# Substitutions in a nanobody against an acyl-CoA dehydrogenase family protein

Target, an acyl-CoA dehydrogenase family protein from Pseudomonas aeruginosa (possibly a single domain): MDFNLDDSQKKLARQIAETCRERLPERPTAHFSPEQWAVCGEAGLLGLSIPRDYGGQGLGALSTAVAMHAFGHSCADMGLVFAAAAHQFACAMPIVEFASESLRRDLLPKMASGCCR

Starting nanobody (numbered sequentially, like the target): QVQLVESGGGSVQAGGSLRLSCVASGDTFDEYTVGWFRQAPGKEREGVAALNGVIRRPYYADSVKGRFTVSLDNAKNTVYLQMNSLKPEDTALYYCAATMQFTTRWYLERLYKYWGQGTQVTVSA

Folding the sequences together gives this model.
């Protein structure tokens, strides 16, 4: 890959944008919505870099950044986008990198789906 | 905007193999999630397998895992469903479908905008 986004990354951004347009609100909300969180989980937006063996999308860092940028650009609810980012990067990815296999197997599928405990 | 044509159906004895093809025109599969659905006589249509062509992420129904493989040939703009170890229960009309959504709910028919006409698979005992 070069410095420019490759065609697959541009296509990923379009696919994310279309998903947000079809399934997420056109206007921001004032508070957390469990329904919108469930949509994010169903779309796979909560486990972008979580390995596929644990129920994630298994994206590399650059493709994950592309997906999150497209999500942030396309979703009117910036609180939702921020919560999804914190969920993944502050919580899930430390578990991917540092947790025992037992803990990864217990937690990561739930985090990817949005059913985190 | 995208048109889908399935082929490769036919009759085979149990334990045999078939490969279904779905050829797209009007757009490329590497912008879509492509699903394979099947409908047996008297049954509701069900999801069998899918491939997110953008990120190359496959999905399978539990009933076909280990027996079926979905793949994409970009050069031919064709998605394949390789079906091995076929059983009489796999007898159905098989459909190819496409959606531009990024989703883990690949088996939900309502997400798919574009559908082929289907190809018959018959597995005799």
């Amino acid at each position: 890959m070069d410095f420019n986004l490759d065609d697959s990354q541009k296509k990923l951004a379009r696919q994310i944008a279309e998903t947000c347009r079809e399934r997420l609100p056109e206007r921001p909300t004032a508070h957390f919505s469990p329904e919108q969180w469930a949509v994010c989980g169903e779309a796979g937006l909560l486990g972008l870099s979580i390995p596929r063996d644990y129920g994630g999308q298994g994206l590399g860092a650059l493709s994950t950044a592309v997906a999150m940028h497209a999500f942030g650009h396309s979703c009117a609810d910036m609180g939702l986008v921020f919560a999804a980012a914190a969920h993944q990067f502050a919580c899930a990815m430390p578990i991917v990198e540092f947790a025992s296999e037992s803990l990864r197997r217990d937690l990561l599928p739930k985090m990817a789906s949005g059913c985190c405990r | 905007q995208v048109q889908l044509v399935e082929s490769g159906g036919g009759s085979v004895q149990a334990g045999g193999s078939l490969r279904l093809s779905c050829v797209a025109s009007g757009d490329t599969f590497d912008e879509y999630t492509v699903g394979w659905f099947r409908q047996a006589p008297g049954k509701e249509r069900e999801g069998v397998a899918a491939l997110n062509g953008v990120i190359r992420r496959p999905y399978y129904a539990d009933s076909v895992k280990g027996r079926f493989t979905v793949s994409l040939d970009n050069a031919k703009n064709t998605v394949y469903l390789q079906m091995n170890s076929l059983k009489p229960e796999d007898t159905a009309l098989y459909y190819c479908a496409a959606t531009m959504q990024f989703t883990t709910r690949w088996y939900l028919e309502r997400l798919y905008k574009y559908w082929g006409q289907g190809t018959q698979v018959t597995v005799s005992a």

All structures and outcomes here are computed predictions, and none has been measured in the laboratory.

## Design 1

What does E31N/Q101L do to the starting nanobody? It is predicted to strengthen binding and becomes the current lead. In CDR3, Q101 lies against target R23, whereas L101 covers target E18, T19 and E22 and makes a backbone hydrogen bond to target Q15. In CDR1, N31 stays against target K11 but gives up the salt bridge to R14. Broader packing along the target helix may outweigh that loss, though neither substitution is tested alone.

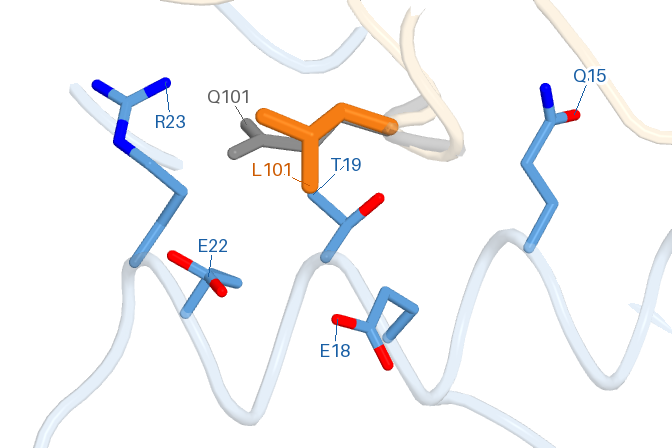
Q101L, with the old side chain gray, the new one orange, and target Q15, E18, T19, E22 and R23 blue. Here and below, any dashes link polar atoms that lie close in one sampled model; the text follows the consensus of the predictions, so the two can differ.

## Design 2

How does L101T/F102T in CDR3 fare? The modelled interaction gets weaker. F102 sits in a largely nonpolar target pocket that includes L12, I16, A43 and L48. T102 trades much of that packing for hydrogen bonds to target R23 and A43, and T101 drops the bond to target Q15. Threonine may be too small and polar for the pocket.

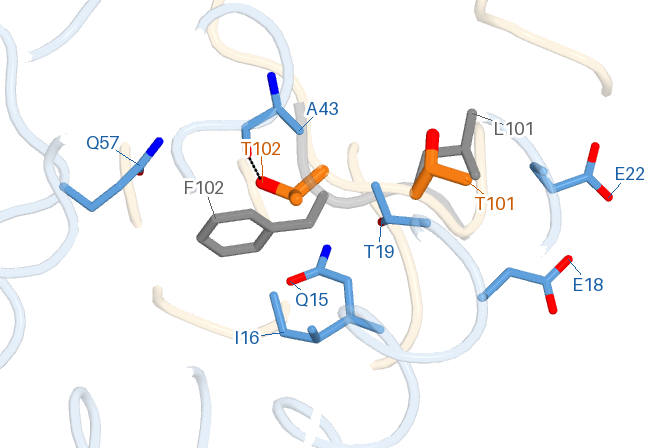
L101T/F102T among target Q15, I16, T19 and A43.

## Design 3

What follows from F102W/T104E? It is predicted to be very damaging. W102 retains the pocket contacts, and E104 exchanges a hydrogen bond to target E42 for one to target Q57. Binder Y59, L101 and T103 lose hydrogen bonds. The larger ring may shift the loop, or the new negative charge may sit badly beside target E42.

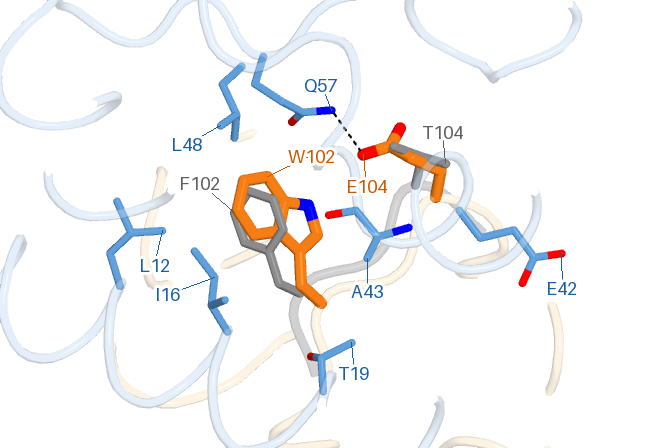
F102W/T104E with target L12, I16, E42 and Q57.

## Design 4

What happens with R57Q/F102I? Predicted binding weakens sharply. In CDR2, glutamine replaces a like-charge pairing with target R52 by a hydrogen bond. However, I102 packs against only target Q15 and I16, and binder I55, Y59 and L101 lose contacts. Isoleucine's branch close to the backbone may fit the pocket poorly.

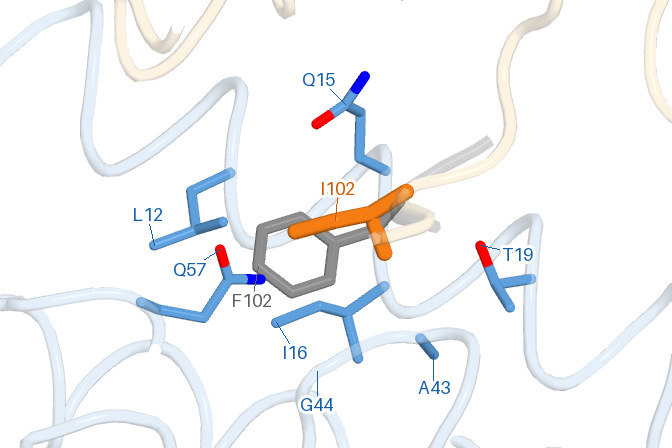
F102I beside target L12, Q15, I16 and A43.

## Design 5

How does N31D/R57G compare with the current lead? The modelled interaction gets much weaker. D31 forms a salt bridge with target R14, but G57 leaves target R52, and binder I55, Y59 and L101 lose hydrogen bonds. Glycine's flexibility may loosen CDR2 more than the salt bridge can offset.

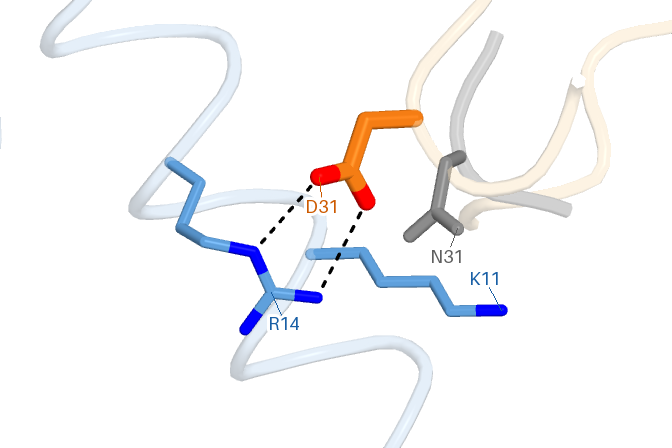
N31D near target K11 and R14.

## Design 6

What is the effect of I55V/T103P? It is predicted to be severely damaging, and the nanobody cannot be placed reliably. In the current lead, I55 rests against target L12 and L59, while T103 hydrogen-bonds to the backbone of target E42. Valine has less reach and proline restricts the loop, but either explanation is tentative.

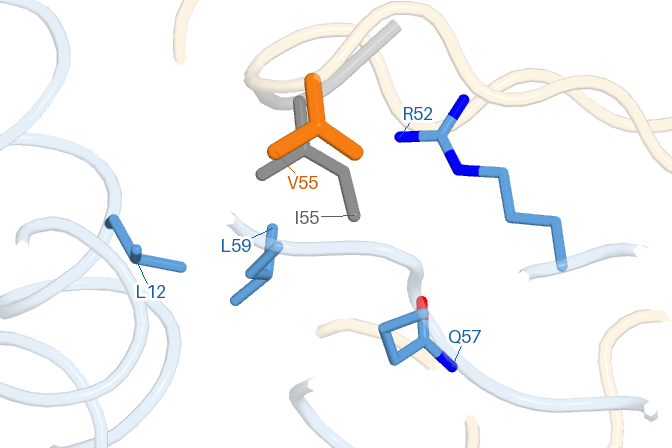
I55V overlaid on the earlier pose, with target L12, R52 and L59.

## Design 7

What does T103V/T104N bring? It is predicted to be advantageous and joins E31N/Q101L in the current lead. V103 loses threonine's hydrogen bond and only grazes the target. N104 keeps the backbone pairing with target E42, meets target G44 and hydrogen-bonds to target Q57. Target E42 also gains a backbone bond with binder R105 and a salt bridge with binder R110, suggesting that this stretch of CDR3 settles more closely.

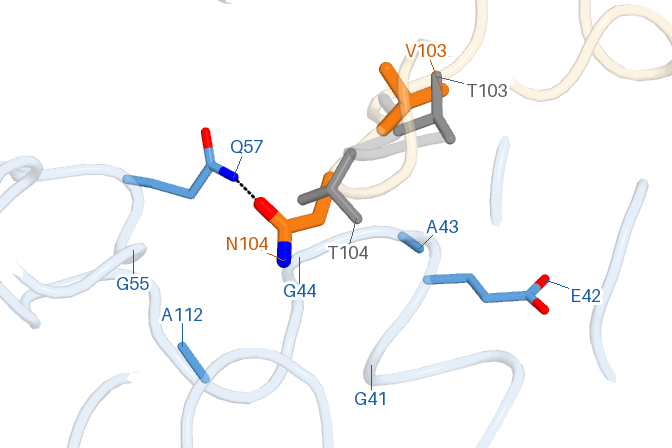
T103V/T104N alongside target E42, A43, G44 and Q57.

## Design 8

How does the nanobody respond to I55K/F102R? Predicted binding falls steeply, leaving no dependable model of the complex. I55 ordinarily touches target L59, and F102 occupies the pocket. Placing positive charges against these nonpolar surfaces probably carries a high cost in lost hydration.

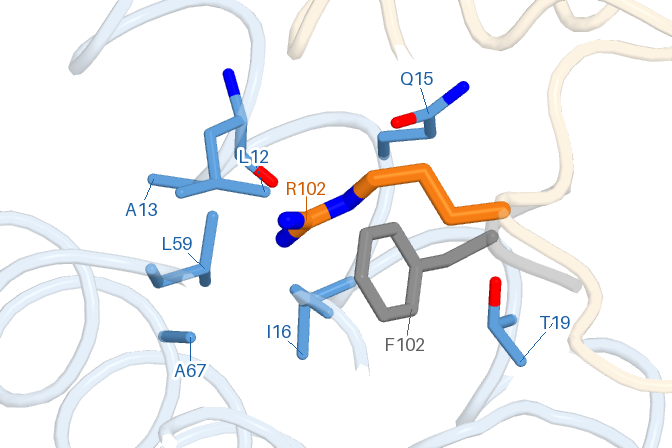
F102R superimposed on the earlier pose, amid target L12, Q15, I16 and L59.

## Design 9

What comes of F102N/V103L? The pair is predicted to weaken binding greatly, and its contacts are uncertain. Asparagine puts a small polar amide where the ring meets target L12, I16 and L48. That is a plausible cause, although extra bulk at the lightly engaged binder position 103 could contribute.

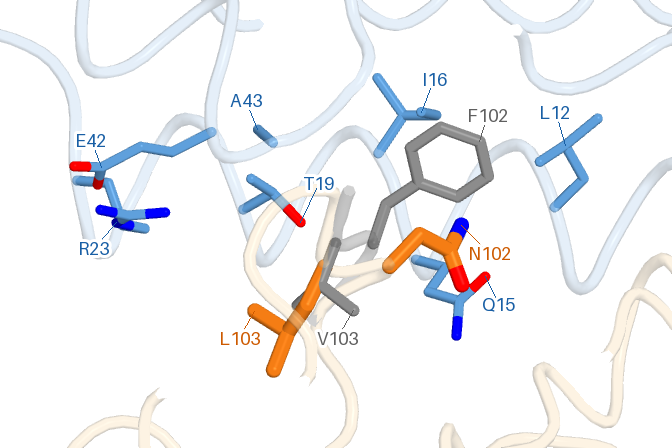
F102N/V103L placed on the earlier pose, with target L12, I16, E42 and A43.

## Design 10

Where does Y32E/N52S take the design? The modelled interaction gets far weaker, with no trustworthy binding geometry. In the current lead, N52 in CDR2 hydrogen-bonds to target Q15, which Y32 in CDR1 only brushes. Serine may be too short for that bond, or the tyrosine may support the binder's own loops.

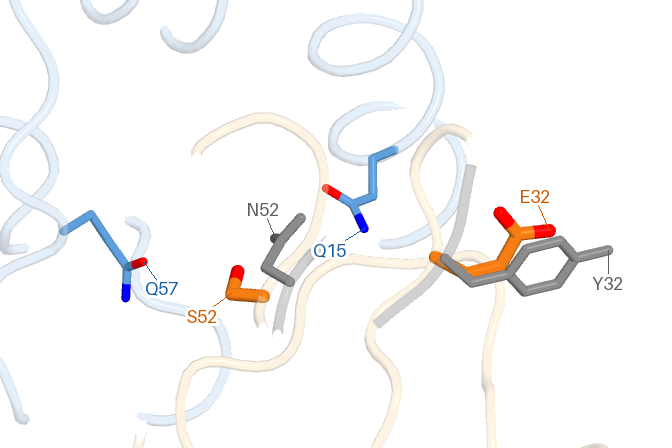
Y32E/N52S mapped onto the earlier pose, near target Q15 and Q57.

## Design 11

What about I55W/L101F? It is predicted to be highly damaging. Both rings find packing, W55 against target S8, L12 and L59, and F101 along leucine's former surface. Yet their backbone bonds to target R52 and Q15, respectively, disappear, and binder V54 moves off target L12 and Q15. The added bulk may displace the loops.

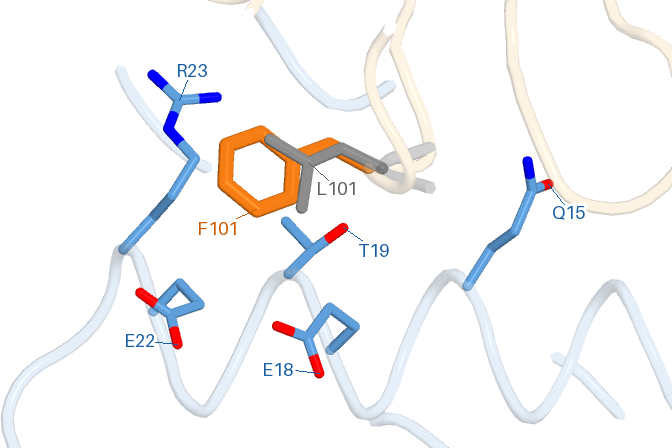
L101F against target Q15, E18, T19, E22 and R23.

## Design 12

How does V54Q/R56Q in CDR2 turn out? Binding is predicted to weaken greatly, and the bound arrangement is unclear. V54 normally nestles among target K11, L12 and Q15, where a longer, polar side chain may fit poorly. R56 bonds to target R52 through its backbone, so the contacts say little about its side chain's role.

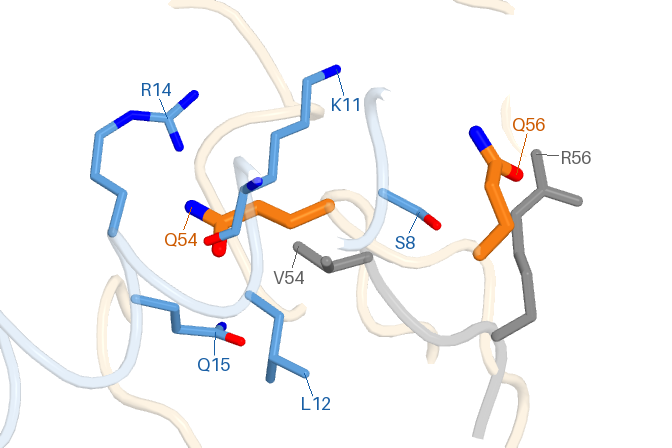
V54Q/R56Q with target S8, K11, L12 and Q15.

## Design 13

What does R56G/R57G change? The modelled interaction becomes much weaker. The binder's arginines hold a target loop, with R56 bonding to target R52 and R57 lying against it while bonding to the backbone of target G56. The glycines lose nearly all of this and probably leave CDR2 more mobile.

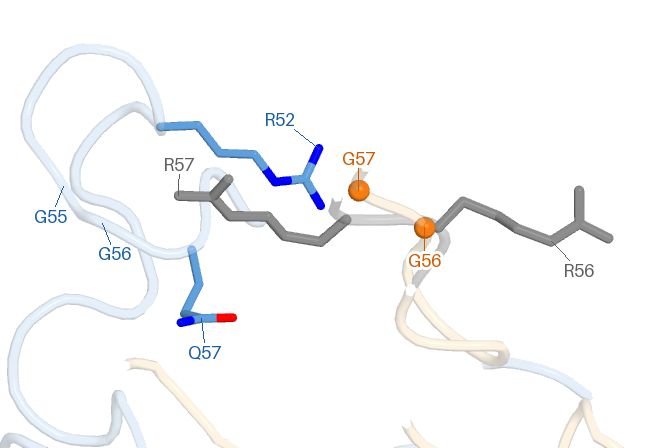
R56G/R57G facing target R52, G55, G56 and Q57.

## Design 14

What results from N52Q/F102S? It is predicted to be very damaging, and no reliable placement emerges. Glutamine lengthens the side chain that bonds to target Q15, while serine removes the ring from the pocket. A misplaced amide, an unfilled pocket or both could be responsible.

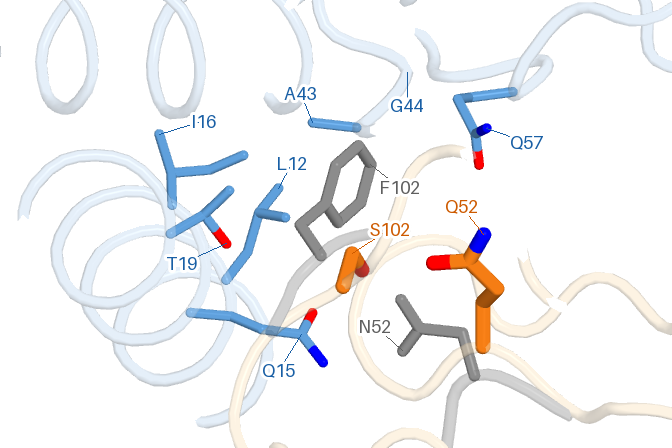
N52Q/F102S overlaid on the earlier pose, with target L12, Q15, I16 and T19.

## Design 15

How does V54F/R105K perform? Predicted binding drops markedly. F54 keeps target K11 and Q15 but misses L12. K105 preserves the backbone pairing with target E42 but loses the salt bridge despite its positive charge. Side-chain shape may matter at either site.

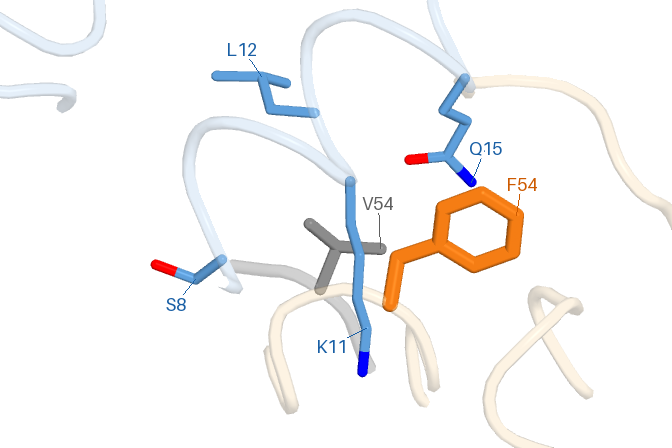
V54F next to target S8, K11, L12 and Q15.

## Design 16

What is the outcome of L101F/V103S? The modelled interaction weakens greatly, and the structure is too uncertain to assign new contacts. L101 spans the target helix from Q15 to R23, whereas V103 hardly engages. Together with design 11, this casts suspicion on F101 without isolating it.

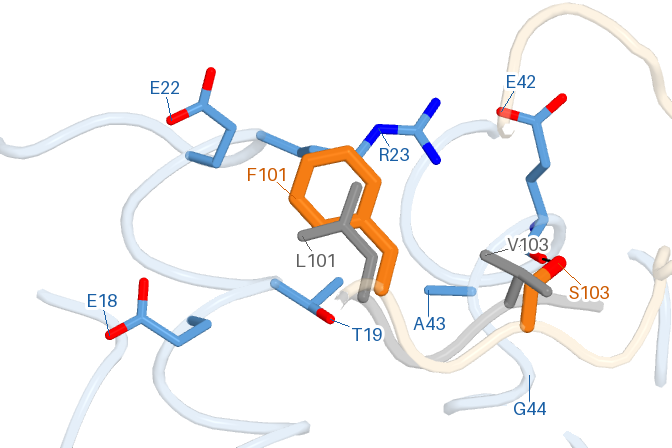
L101F/V103S with target E18, E22, R23 and E42.

## Design 17

What does M100A/F102L do? It is predicted to strengthen binding and becomes the current lead. A100, like methionine, only skims the target. L102 keeps target I16 and the backbone bond to T19, exchanging the ring's other contacts for target A43 and L45. Binder N104 gains a bond to the backbone of target G55, though T33 and L101 each lose contact in places. Leucine may seat more comfortably in the pocket, but its effect cannot be separated from alanine's.

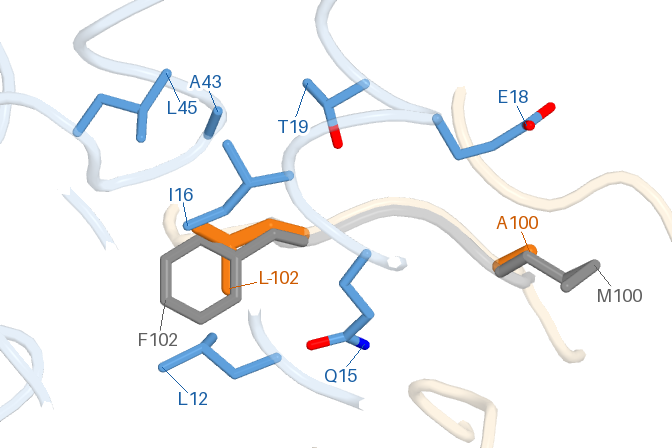
M100A/F102L among target Q15, I16, T19, A43 and L45.

## What the predictions favor

The best design is design 17, which carries E31N/M100A/Q101L/F102L/T103V/T104N and is predicted to bind far more strongly than the starting nanobody.

Final sequence: QVQLVESGGGSVQAGGSLRLSCVASGDTFDNYTVGWFRQAPGKEREGVAALNGVIRRPYYADSVKGRFTVSLDNAKNTVYLQMNSLKPEDTALYYCAATALLVNRWYLERLYKYWGQGTQVTVSA

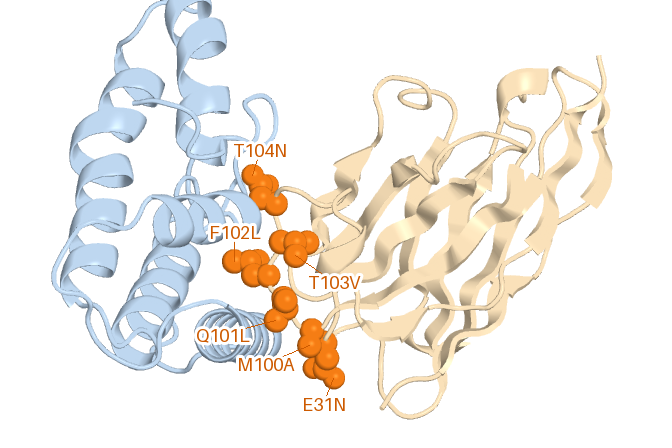
The final complex, with the target pale blue, the binder pale orange and side chains that differ from the start as orange spheres.

Because the substitutions come in pairs, preferences at single positions are inferences. In CDR3, the predictions favor leucine at 101 along the target helix and leucine at 102 against target I16, A43 and L45. Phenylalanine also suits 102, but designs with isoleucine or tryptophan do poorly, so shape seems to matter alongside hydrophobicity. Polar contacts secure the rest of the loop, with N104 bonding to target G55 and Q57, and R105 and R110 forming salt bridges with target E42.

In CDR2, they favor N52 for its bond to target Q15, compact nonpolar V54 and I55 near target L12, and R56 and R57 beside target R52, despite the like charges. In CDR1, D30 and N31 engage target K11. The predictions argue against polar or charged residues at binder position 102, aromatic rings at 54, 55 or 101, and glycine at 56 or 57.